User: What is the target, and where does the binder sit on it?

Model: It is a cAMP receptor protein from Thalassoglobus, possibly just one domain. The site consists mostly of strands and neighbouring loops, with charged, hydrophobic and aromatic side chains.

User: Here is the target: MSPEAKKHIQQFHKEIRSSRILDNLTLGEIERMGDHVRFDDFIKGADILSEGNTYQGLWLILDGTCKVIKRCGDQENVLATLEPGTVFGEMSFFECVPHSASVRAETNVKTLCLTREEFEALRTSCGTVNEKIAINLVKLISERLRRMDGWTCELIETDGSTQQHQEWHDFRARLYSDIFD

And the starting nanobody: QVQLQESGGGTVQPGGSLKLSCSAAPEYFSRFGVVGWFRQAPGQEREFVAGIVLDDGRTYYADSVKGRFTISRDNAMNAVYLQMNSVKAEDTAVYYCAADTRPFLSITASNYDYWGQGTQVTVSS

Backbone model:
Amino acid sequence: MSPEAKKHIQQFHKEIRSSRILDNLTLGEIERMGDHVRFDDFIKGADILSEGNTYQGLWLILDGTCKVIKRCGDQENVLATLEPGTVFGEMSFFECVPHSASVRAETNVKTLCLTREEFEALRTSCGTVNEKIAINLVKLISERLRRMDGWTCELIETDGSTQQHQEWHDFRARLYSDIFD
Amino acid sequence: QVQLQESGGGTVQPGGSLKLSCSAAPEYFSRFGVVGWFRQAPGQEREFVAGIVLDDGRTYYADSVKGRFTISRDNAMNAVYLQMNSVKAEDTAVYYCAADTRPFLSITASNYDYWGQGTQVTVSS
């Protein structure tokens, strides 16, 4: 592990250890991962990921905040604010598909990034780390889906209209059928 | 071994304008995701100035040059330009063109794989 990588890992130990994608990695495993990650700085206003781009990577925010932005017609809608310790890029990481939203630096931002190429390289050097990251990614995606289900339920209760309830039911039915029939 | 070439450097008066050019052979240019300009003054670390994502034309600027500098591209000439307006003494530096094959809007110089030799810009009366 390079001296620069060791310094960053030590400096941002809290964000790394609290990360959902790096859960249950030992200190030795984090050091092995450190040979396969890059650290990048982004200025305020920069799109770290752009909606429609297909480049595959996992980003962990080490410092600063980001916004998740989706273009709907002529409007940009802020879907979320991401804080240090948060992972993004997960939805396209295993599938080469366009990113569904942009991730924009709200402040100056520092990230740790595991590119898809380095993830594959990690398999040959330390397959245990590769497997743990993959399992953690599945858990992260599943939790985000469960939160969406809960939020949908809250919207249905708040709105109260029969038409709104049917629209949400139809949305959920399409979502689950697209995954498996 | 030189994959990028800068031109257009020189001496300019404070408040004046200068246009820098960065070019590469077509086989390299087609592989680039981001082209950026960095600068280094004597005794200073290399710092990001401006960048452009070649796929979609998005641009981004360091705060110190925002509103004064403009980065642009010319697909026909496989070139990227830095238009420097309202230059200040603080803009005196060697300016480097750099490229990354990944389309990341990073200001981290060590992650750029391709570099030019640099061109001197001097702002003085």
């Amino acid at each position: 592990m390079s001296p620069e990588a060791k310094k960053h890992i030590q400096q941002f130990h809290k964000e790394i250890r609290s990360s959902r994608i790096l859960d249950n990695l030992t200190l030795g495993e984090i050091e092995r991962m450190g040979d396969h990650v890059r650290f990048d700085d982004f200025i305020k206003g920069a799109d770290i990921l752009s909606e429609g781009n297909t480049y595959q990577g996992l980003w962990l925010i080490l410092d600063g905040t980001c916004k998740v932005i989706k273009r709907c017609g002529d409007q940009e809608n802020v879907l979320a604010t991401l804080e240090p310790g948060t992972v993004f890029g997960e939805m396209s990481f295993f599938e080469c598909v366009p990113h569904s939203a942009s991730v924009r630096a709200e402040t100056n931002v520092k990230t740790l990034c595991l590119t898809r190429e380095e993830f594959e390289a990690l398999r040959t050097s330390c397959g245990t780390v590769n497997e743990k990251i993959a399992i953690n990614l599945v858990k992260l995606i599943s939790e985000r889906l469960r939160r969406m289900d809960g939020w949908t339920c809250e919207l249905i209760e708040t709105d109260g209209s029969t038409q709104q309830h049917q629209e949400w039911h139809d949305f959920r039915a399409r979502l689950y059928s697209d995954i498996f029939d | 071994q030189v994959q990028l070439q800068e031109s257009g450097g020189g001496t300019v008066q404070p408040g004046g304008s200068l246009k820098l050019s960065c070019s590469a052979a077509p086989e390299y240019f087609s592989r680039f995701g981001v082209v950026g300009w960095f600068r280094q003054a004597p005794g200073q670390e290399r710092e990001f100035v401006a960048g452009i994502v070649l796929d979609d034309g998005r641009t981004y600027y360091a705060d110190s040059v925002k509103g004064r500098f403009t980065i642009s591209r010319d697909n026909a000439m496989n070139a990227v330009y830095l238009q420097m307006n309202s230059v200040k003494a603080e803009d005196t530096a060697v300016y480097y063109c750099a490229a990354d094959t990944r389309p990341f809007l990073s200001i981290t110089a060590s992650n750029y794989d391709y570099w030019g030799q640099g061109t001197q810009v001097t702002v003085s009366s």

Model: I number each chain sequentially, without an antibody scheme. All structures and binding outcomes here are computed, so experiments might show something different. Substitutions are always in the nanobody, and each mutant is built on and compared with the current lead, initially the starting design.

User: What does L105→F + I107→H do in CDR3?

Model: L105 grazes the target's F42 and A46. I107 rests against the target's D41 and I43 and makes a backbone hydrogen bond with D41. The mutant ranks far lower, with no reliable binding pose. Polar histidine may suit I43 poorly, though either substitution could be responsible.

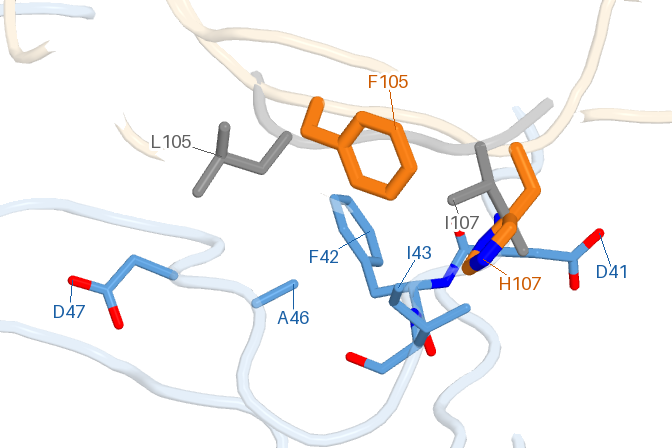
I107→H + L105→F near the target's D41, F42 and I43, with old side chains gray, new ones orange and target residues blue. Only one of the repeated predictions is pictured each time, with dashes for its possible hydrogen bonds; the text follows the consensus of the predictions, so the two can differ.

User: And D55→P + Y60→W + F104→Y?

Model: In CDR2, D55 brushes the target's N53 and Y60 leans on its I43. In CDR3, F104 lies against the target's R38, Y55 and W59. Predicted binding is greatly reduced, and the placement is uncertain. Proline could distort CDR2, or the added hydroxyl could be unwelcome in the aromatic patch.

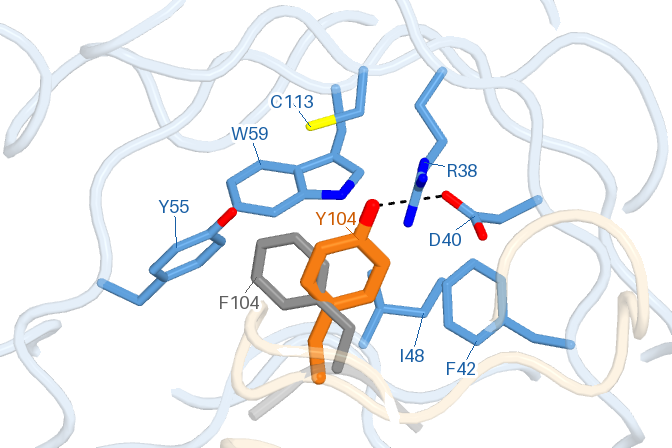
F104→Y with the target's R38, Y55 and W59.

User: How about D56→Y + Y60→Q + S106→G?

Model: D56 has no lasting contact, Y60 covers the target's I43, and S106 hydrogen-bonds to the target's D40 beside F42. This is a much poorer predicted binder, lacking a dependable pose. Losing both a ring and a hydroxyl probably weakens two separate footholds.

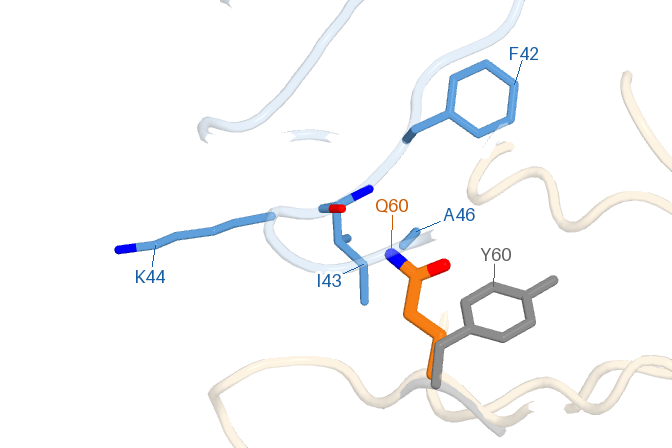
Y60→Q, overlaid on the lead's pose, near the target's I43 and A46.

User: What about S106→A + T108→A?

Model: S106 hydrogen-bonds to the target's D40, and T108 to the side chain and backbone of its D41. The mutant scores far below the lead and finds no clear placement. Alanine can neither make those side-chain bonds nor offer much surface instead, which may explain the drop.

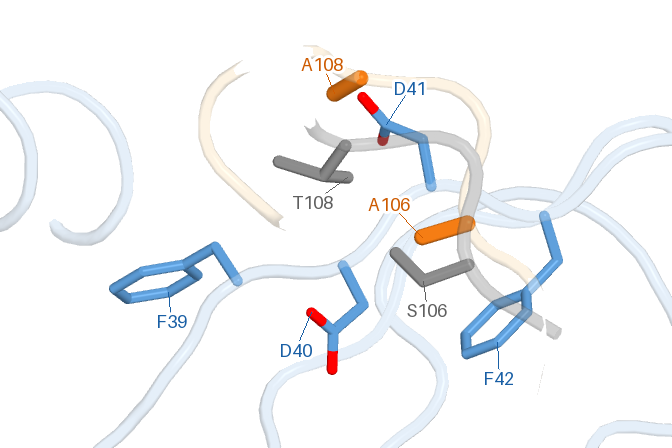
S106→A + T108→A beside the target's D40 and D41.

User: And F104→I + S106→N + I107→Q?

Model: These residues meet the target's aromatic patch, D40 and I43, respectively. The combination ranks much lower, without a trustworthy pose. Reshaping so much of CDR3 may spoil its fit along the target's strand.

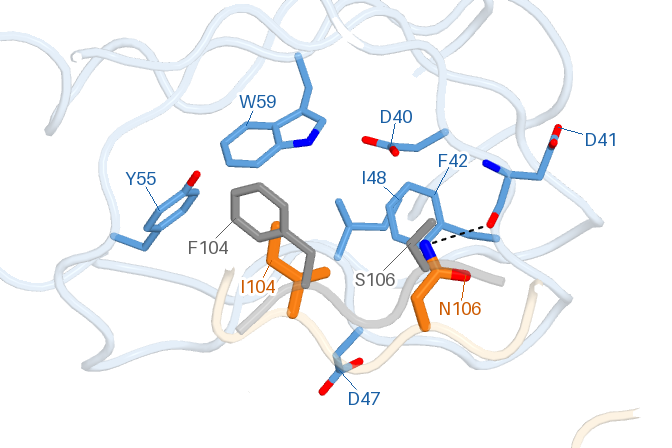
F104→I + S106→N near the target's D40, Y55 and W59.

User: What happens with D55→F + Y60→W + F104→D?

Model: D55 sits lightly by the target's N53, Y60 on its I43, and F104 against its R38, Y55 and W59. Predicted binding is sharply reduced, and no convincing complex forms. Burying a carboxylate among aromatic rings is probably costly, even with R38 nearby.

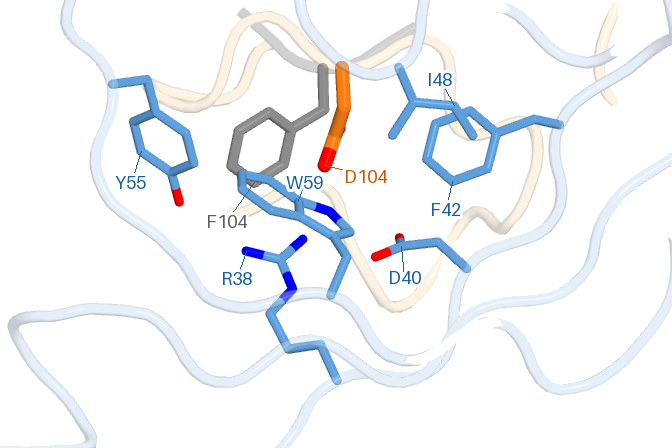
F104→D facing the target's R38, Y55 and W59.

User: How does D56→T + F104→W + S106→H fare?

Model: D56 is essentially free, F104 occupies the aromatic patch, and S106 bonds to the target's D40. The mutant scores below the lead. W104 keeps the old partners, reaches the target's F42, I48 and C113, and hydrogen-bonds to D40, while H106 bonds to the target's R38 instead. T56 stays unengaged. Losing the serine's bond, or a new approach of the binder's R58 to the like-charged target R104, may outweigh the extra packing.

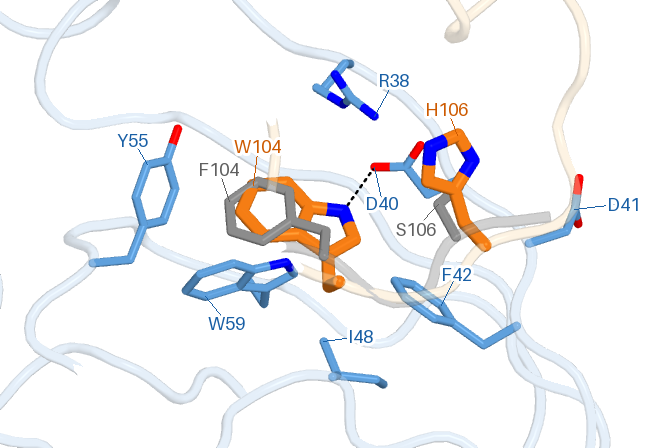
F104→W + S106→H among the target's R38, D40, Y55 and W59.

User: And Y60→V + I107→K?

Model: Both original side chains press on the target's I43. The result is a far poorer predicted binder with no settled pose. A shorter residue and a charged one likely leave that isoleucine poorly covered.

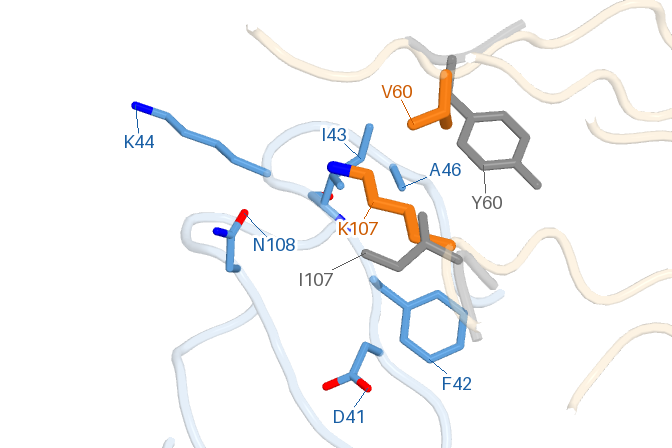
I107→K + Y60→V, overlaid on the lead's pose, around the target's I43.

User: What about L105→M + S106→W + N111→W?

Model: L105 makes only glancing contact. S106 and N111 both hydrogen-bond to the target's D40, and N111 also bonds to its F39 backbone and touches R38. The mutant ranks far lower and cannot be placed reliably. Tryptophans probably crowd this polar stretch.

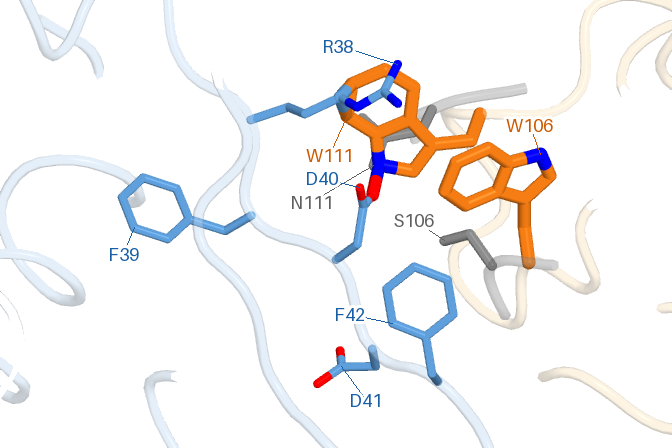
N111→W + S106→W along the target's R38, F39 and D40.

User: And D100→W + L105→W?

Model: D100 forms a salt bridge with the target's R38, while L105 skims its F42 and A46. Predicted binding is much reduced, with the pose left uncertain. Giving up the charge pair is a plausible cause, as is the added bulk.

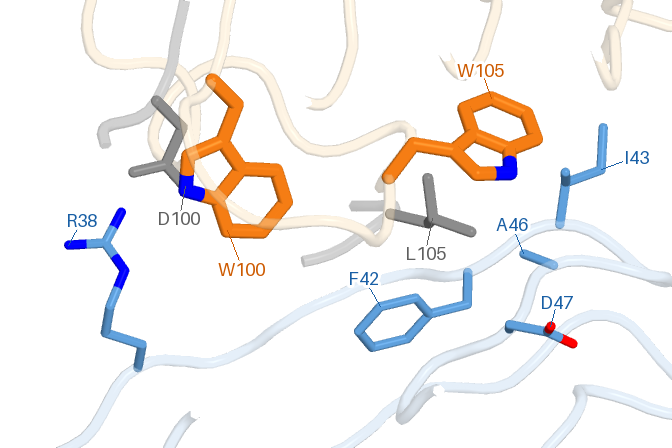
L105→W + D100→W near the target's R38, F42 and A46.

User: What does Y60→F + N111→E do?

Model: Y60 contacts the target's I43, and N111 bonds to its F39 backbone and D40. This mutant scores well below the lead, with no credible placement. Glutamate cannot donate asparagine's hydrogen bonds and may repel D40, though the missing tyrosine hydroxyl could also matter.

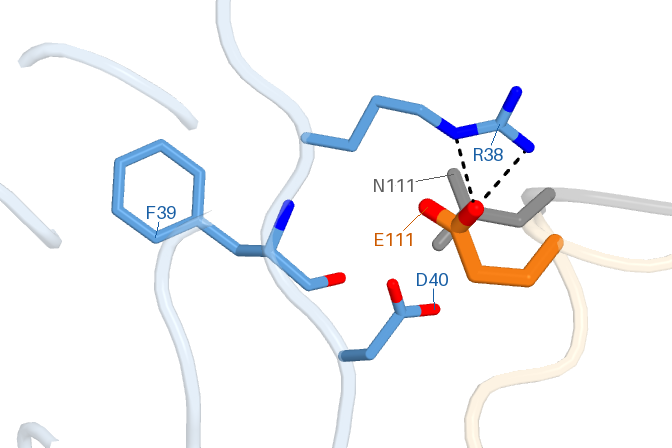
N111→E beside the target's R38, F39 and D40.

User: How about T101→N + F104→L + T108→V?

Model: T101 has no regular partner, F104 touches the target's R38, Y55 and W59, and T108 hydrogen-bonds to its D41. The mutant ranks higher and becomes the current lead. N101 remains unengaged, L104 keeps Y55 and W59, and V108 nestles against the target's D40 and D41. Y60 gains a hydrogen bond to the target's D47 backbone. The complex may settle more comfortably, but no single substitution can be credited.

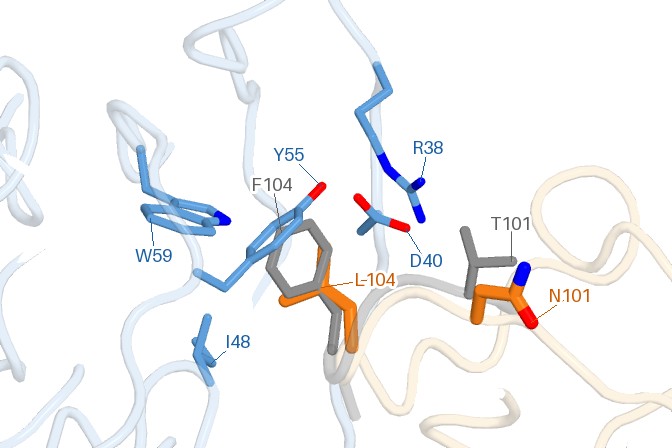
F104→L + T101→N with the target's R38, Y55 and W59.

User: And R102→V + L104→F?

Model: R102 lies on the target's Y55, close to its positively charged R38, and L104 touches Y55 and W59. Predicted binding is greatly improved, making this the current lead. V102 keeps the Y55 contact, and the restored F104 spans the target's R38, F42, I48, Y55 and W59. P103 reaches the target's N53, while S106 loses a bond to its D41 backbone. Relief of charge repulsion and fuller packing probably both help.

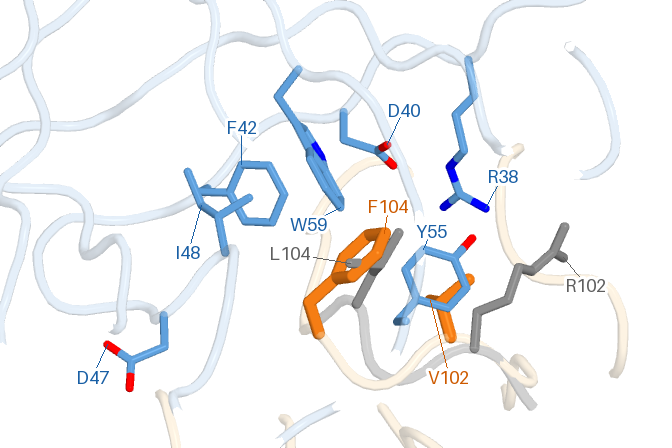
L104→F + R102→V against the target's R38, F42, Y55 and W59.

User: What about S106→A + S110→D?

Model: S106 still bonds to the target's D40, and S110 just grazes its E4. The mutant is a much poorer predicted binder, with no dependable pose. It removes a hydroxyl and may bring like charges together, and either could hurt.

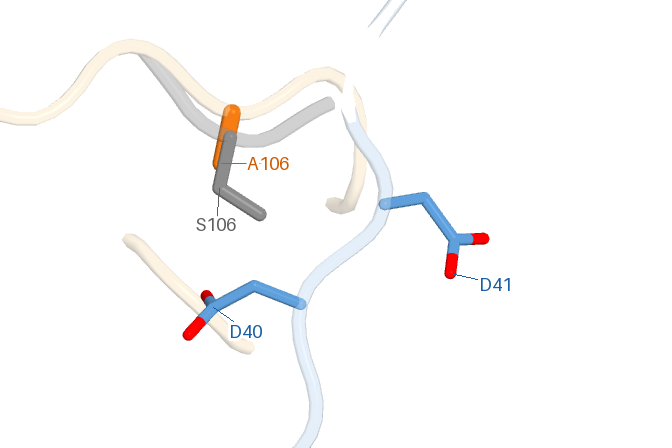
S106→A, overlaid on the lead's pose, beside the target's D40 and D41.

User: And R58→N + Y60→R + F104→Y?

Model: R58 forms salt bridges with the target's D47 and E76, near its R104. Y60 contacts the target's I43, A46 and D47, and the binder's F104 fills the aromatic patch. The mutant ranks far lower. The nanobody shifts: N58 and R60 hold nothing steadily, while Y104 bonds to the backbone of the target's L22 and L25 and touches I30. Losing the CDR2 anchors may help dislodge it.

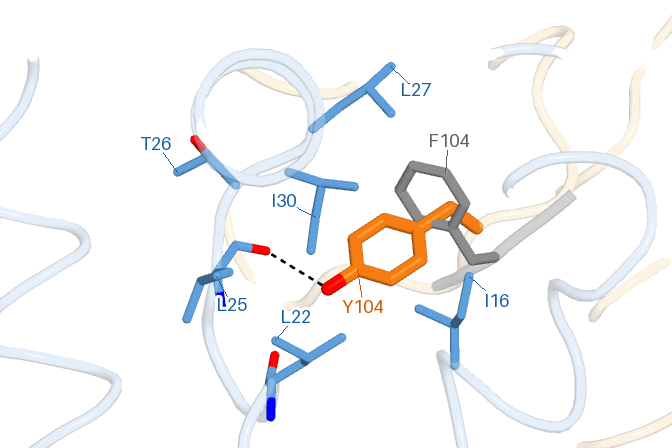
F104→Y, with the old binder laid onto the new pose, near the target's L22, L25 and I30.

User: How does V102→W + I107→K fare?

Model: V102 rests on the target's Y55, and I107 on its D41 and I43. Predicted binding is heavily reduced, and no clear pose emerges. Both mutants carrying K107 fare badly, suggesting that charge fits poorly there, although neither isolates it.

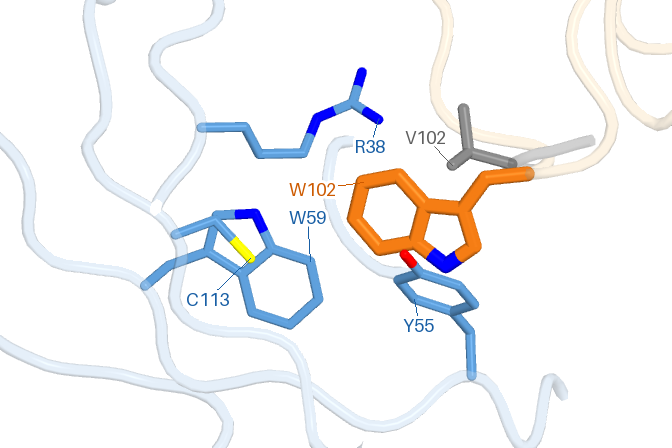
V102→W, overlaid on the lead's pose, near the target's R38, Y55 and W59.

User: What about D56→L + V108→H + N111→K?

Model: D56 brushes the target's S50, V108 sits against its D40 and D41, and N111 bonds to its F39 and D40. The mutant scores far below the lead and lacks a reliable placement. Lysine could pair with D40 in principle, but these larger side chains may not fit.

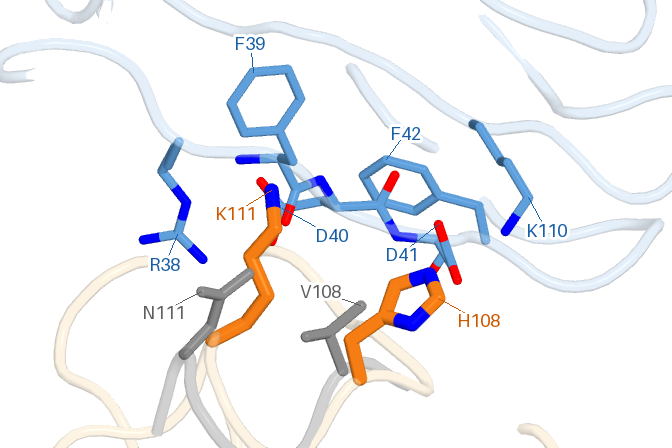
N111→K + V108→H, overlaid on the lead's pose, along the target's F39, D40 and D41.

User: And Y60→G + D100→T + V108→I?

Model: Y60 covers the target's I43 and A46 and bonds to its D47 backbone, D100 pairs with its R38, and V108 meets its D40 and D41. The mutant ranks much lower. I108 keeps valine's partners, but G60 hardly reaches I43, T100 disengages, and the binder's D55 loses a hydrogen bond to the target's N53. The lost ring and salt bridge are the likelier causes.

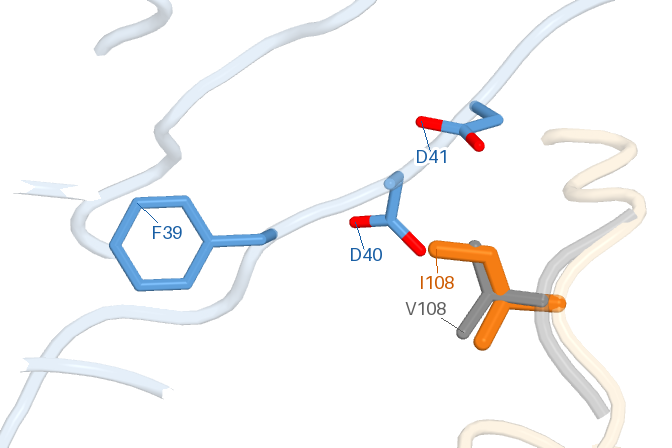
V108→I beside the target's F39, D40 and D41.

User: Which design is best overall?

Model: The one carrying T101→N + R102→V + T108→V, with F104 restored. It is a far better predicted binder than the start, with a confidently modelled interface.

Its sequence is: QVQLQESGGGTVQPGGSLKLSCSAAPEYFSRFGVVGWFRQAPGQEREFVAGIVLDDGRTYYADSVKGRFTISRDNAMNAVYLQMNSVKAEDTAVYYCAADNVPFLSIVASNYDYWGQGTQVTVSS

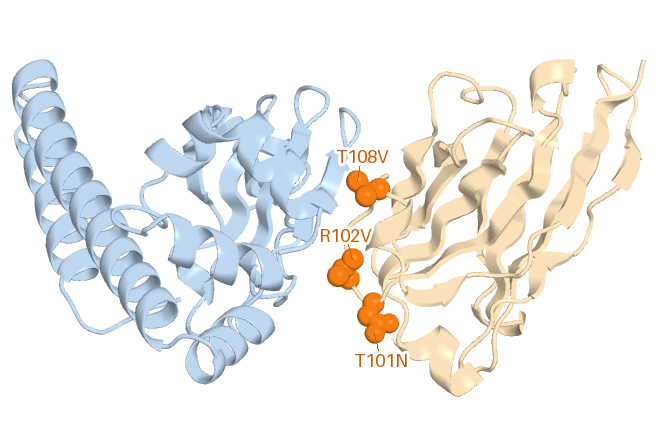
The final complex, with the target pale blue, the nanobody pale orange and side chains differing from the start as orange spheres.

User: So what does this target want from a binder?

Model: The predictions favor a CDR3 that follows the target's strand from R38 to F42. There, I107 pairs its backbone with the target's D41 and covers I43, the small polar S106 and N111 bond to D40, and compact V108 packs alongside. Phenylalanine at binder position 104 suits the patch around the target's Y55 and W59, flanked by V102 and P103. Near the target's R38, they favor an acid at 100 and a neutral residue at 102. In CDR2, R58 pairs with the target's D47 and E76, and Y60 covers its I43.

They disfavor bulky replacements at binder positions 106 and 111, charge at 104 or 107, and removing the salt bridges or Y60. Since every mutant combines substitutions, these preferences remain inferences.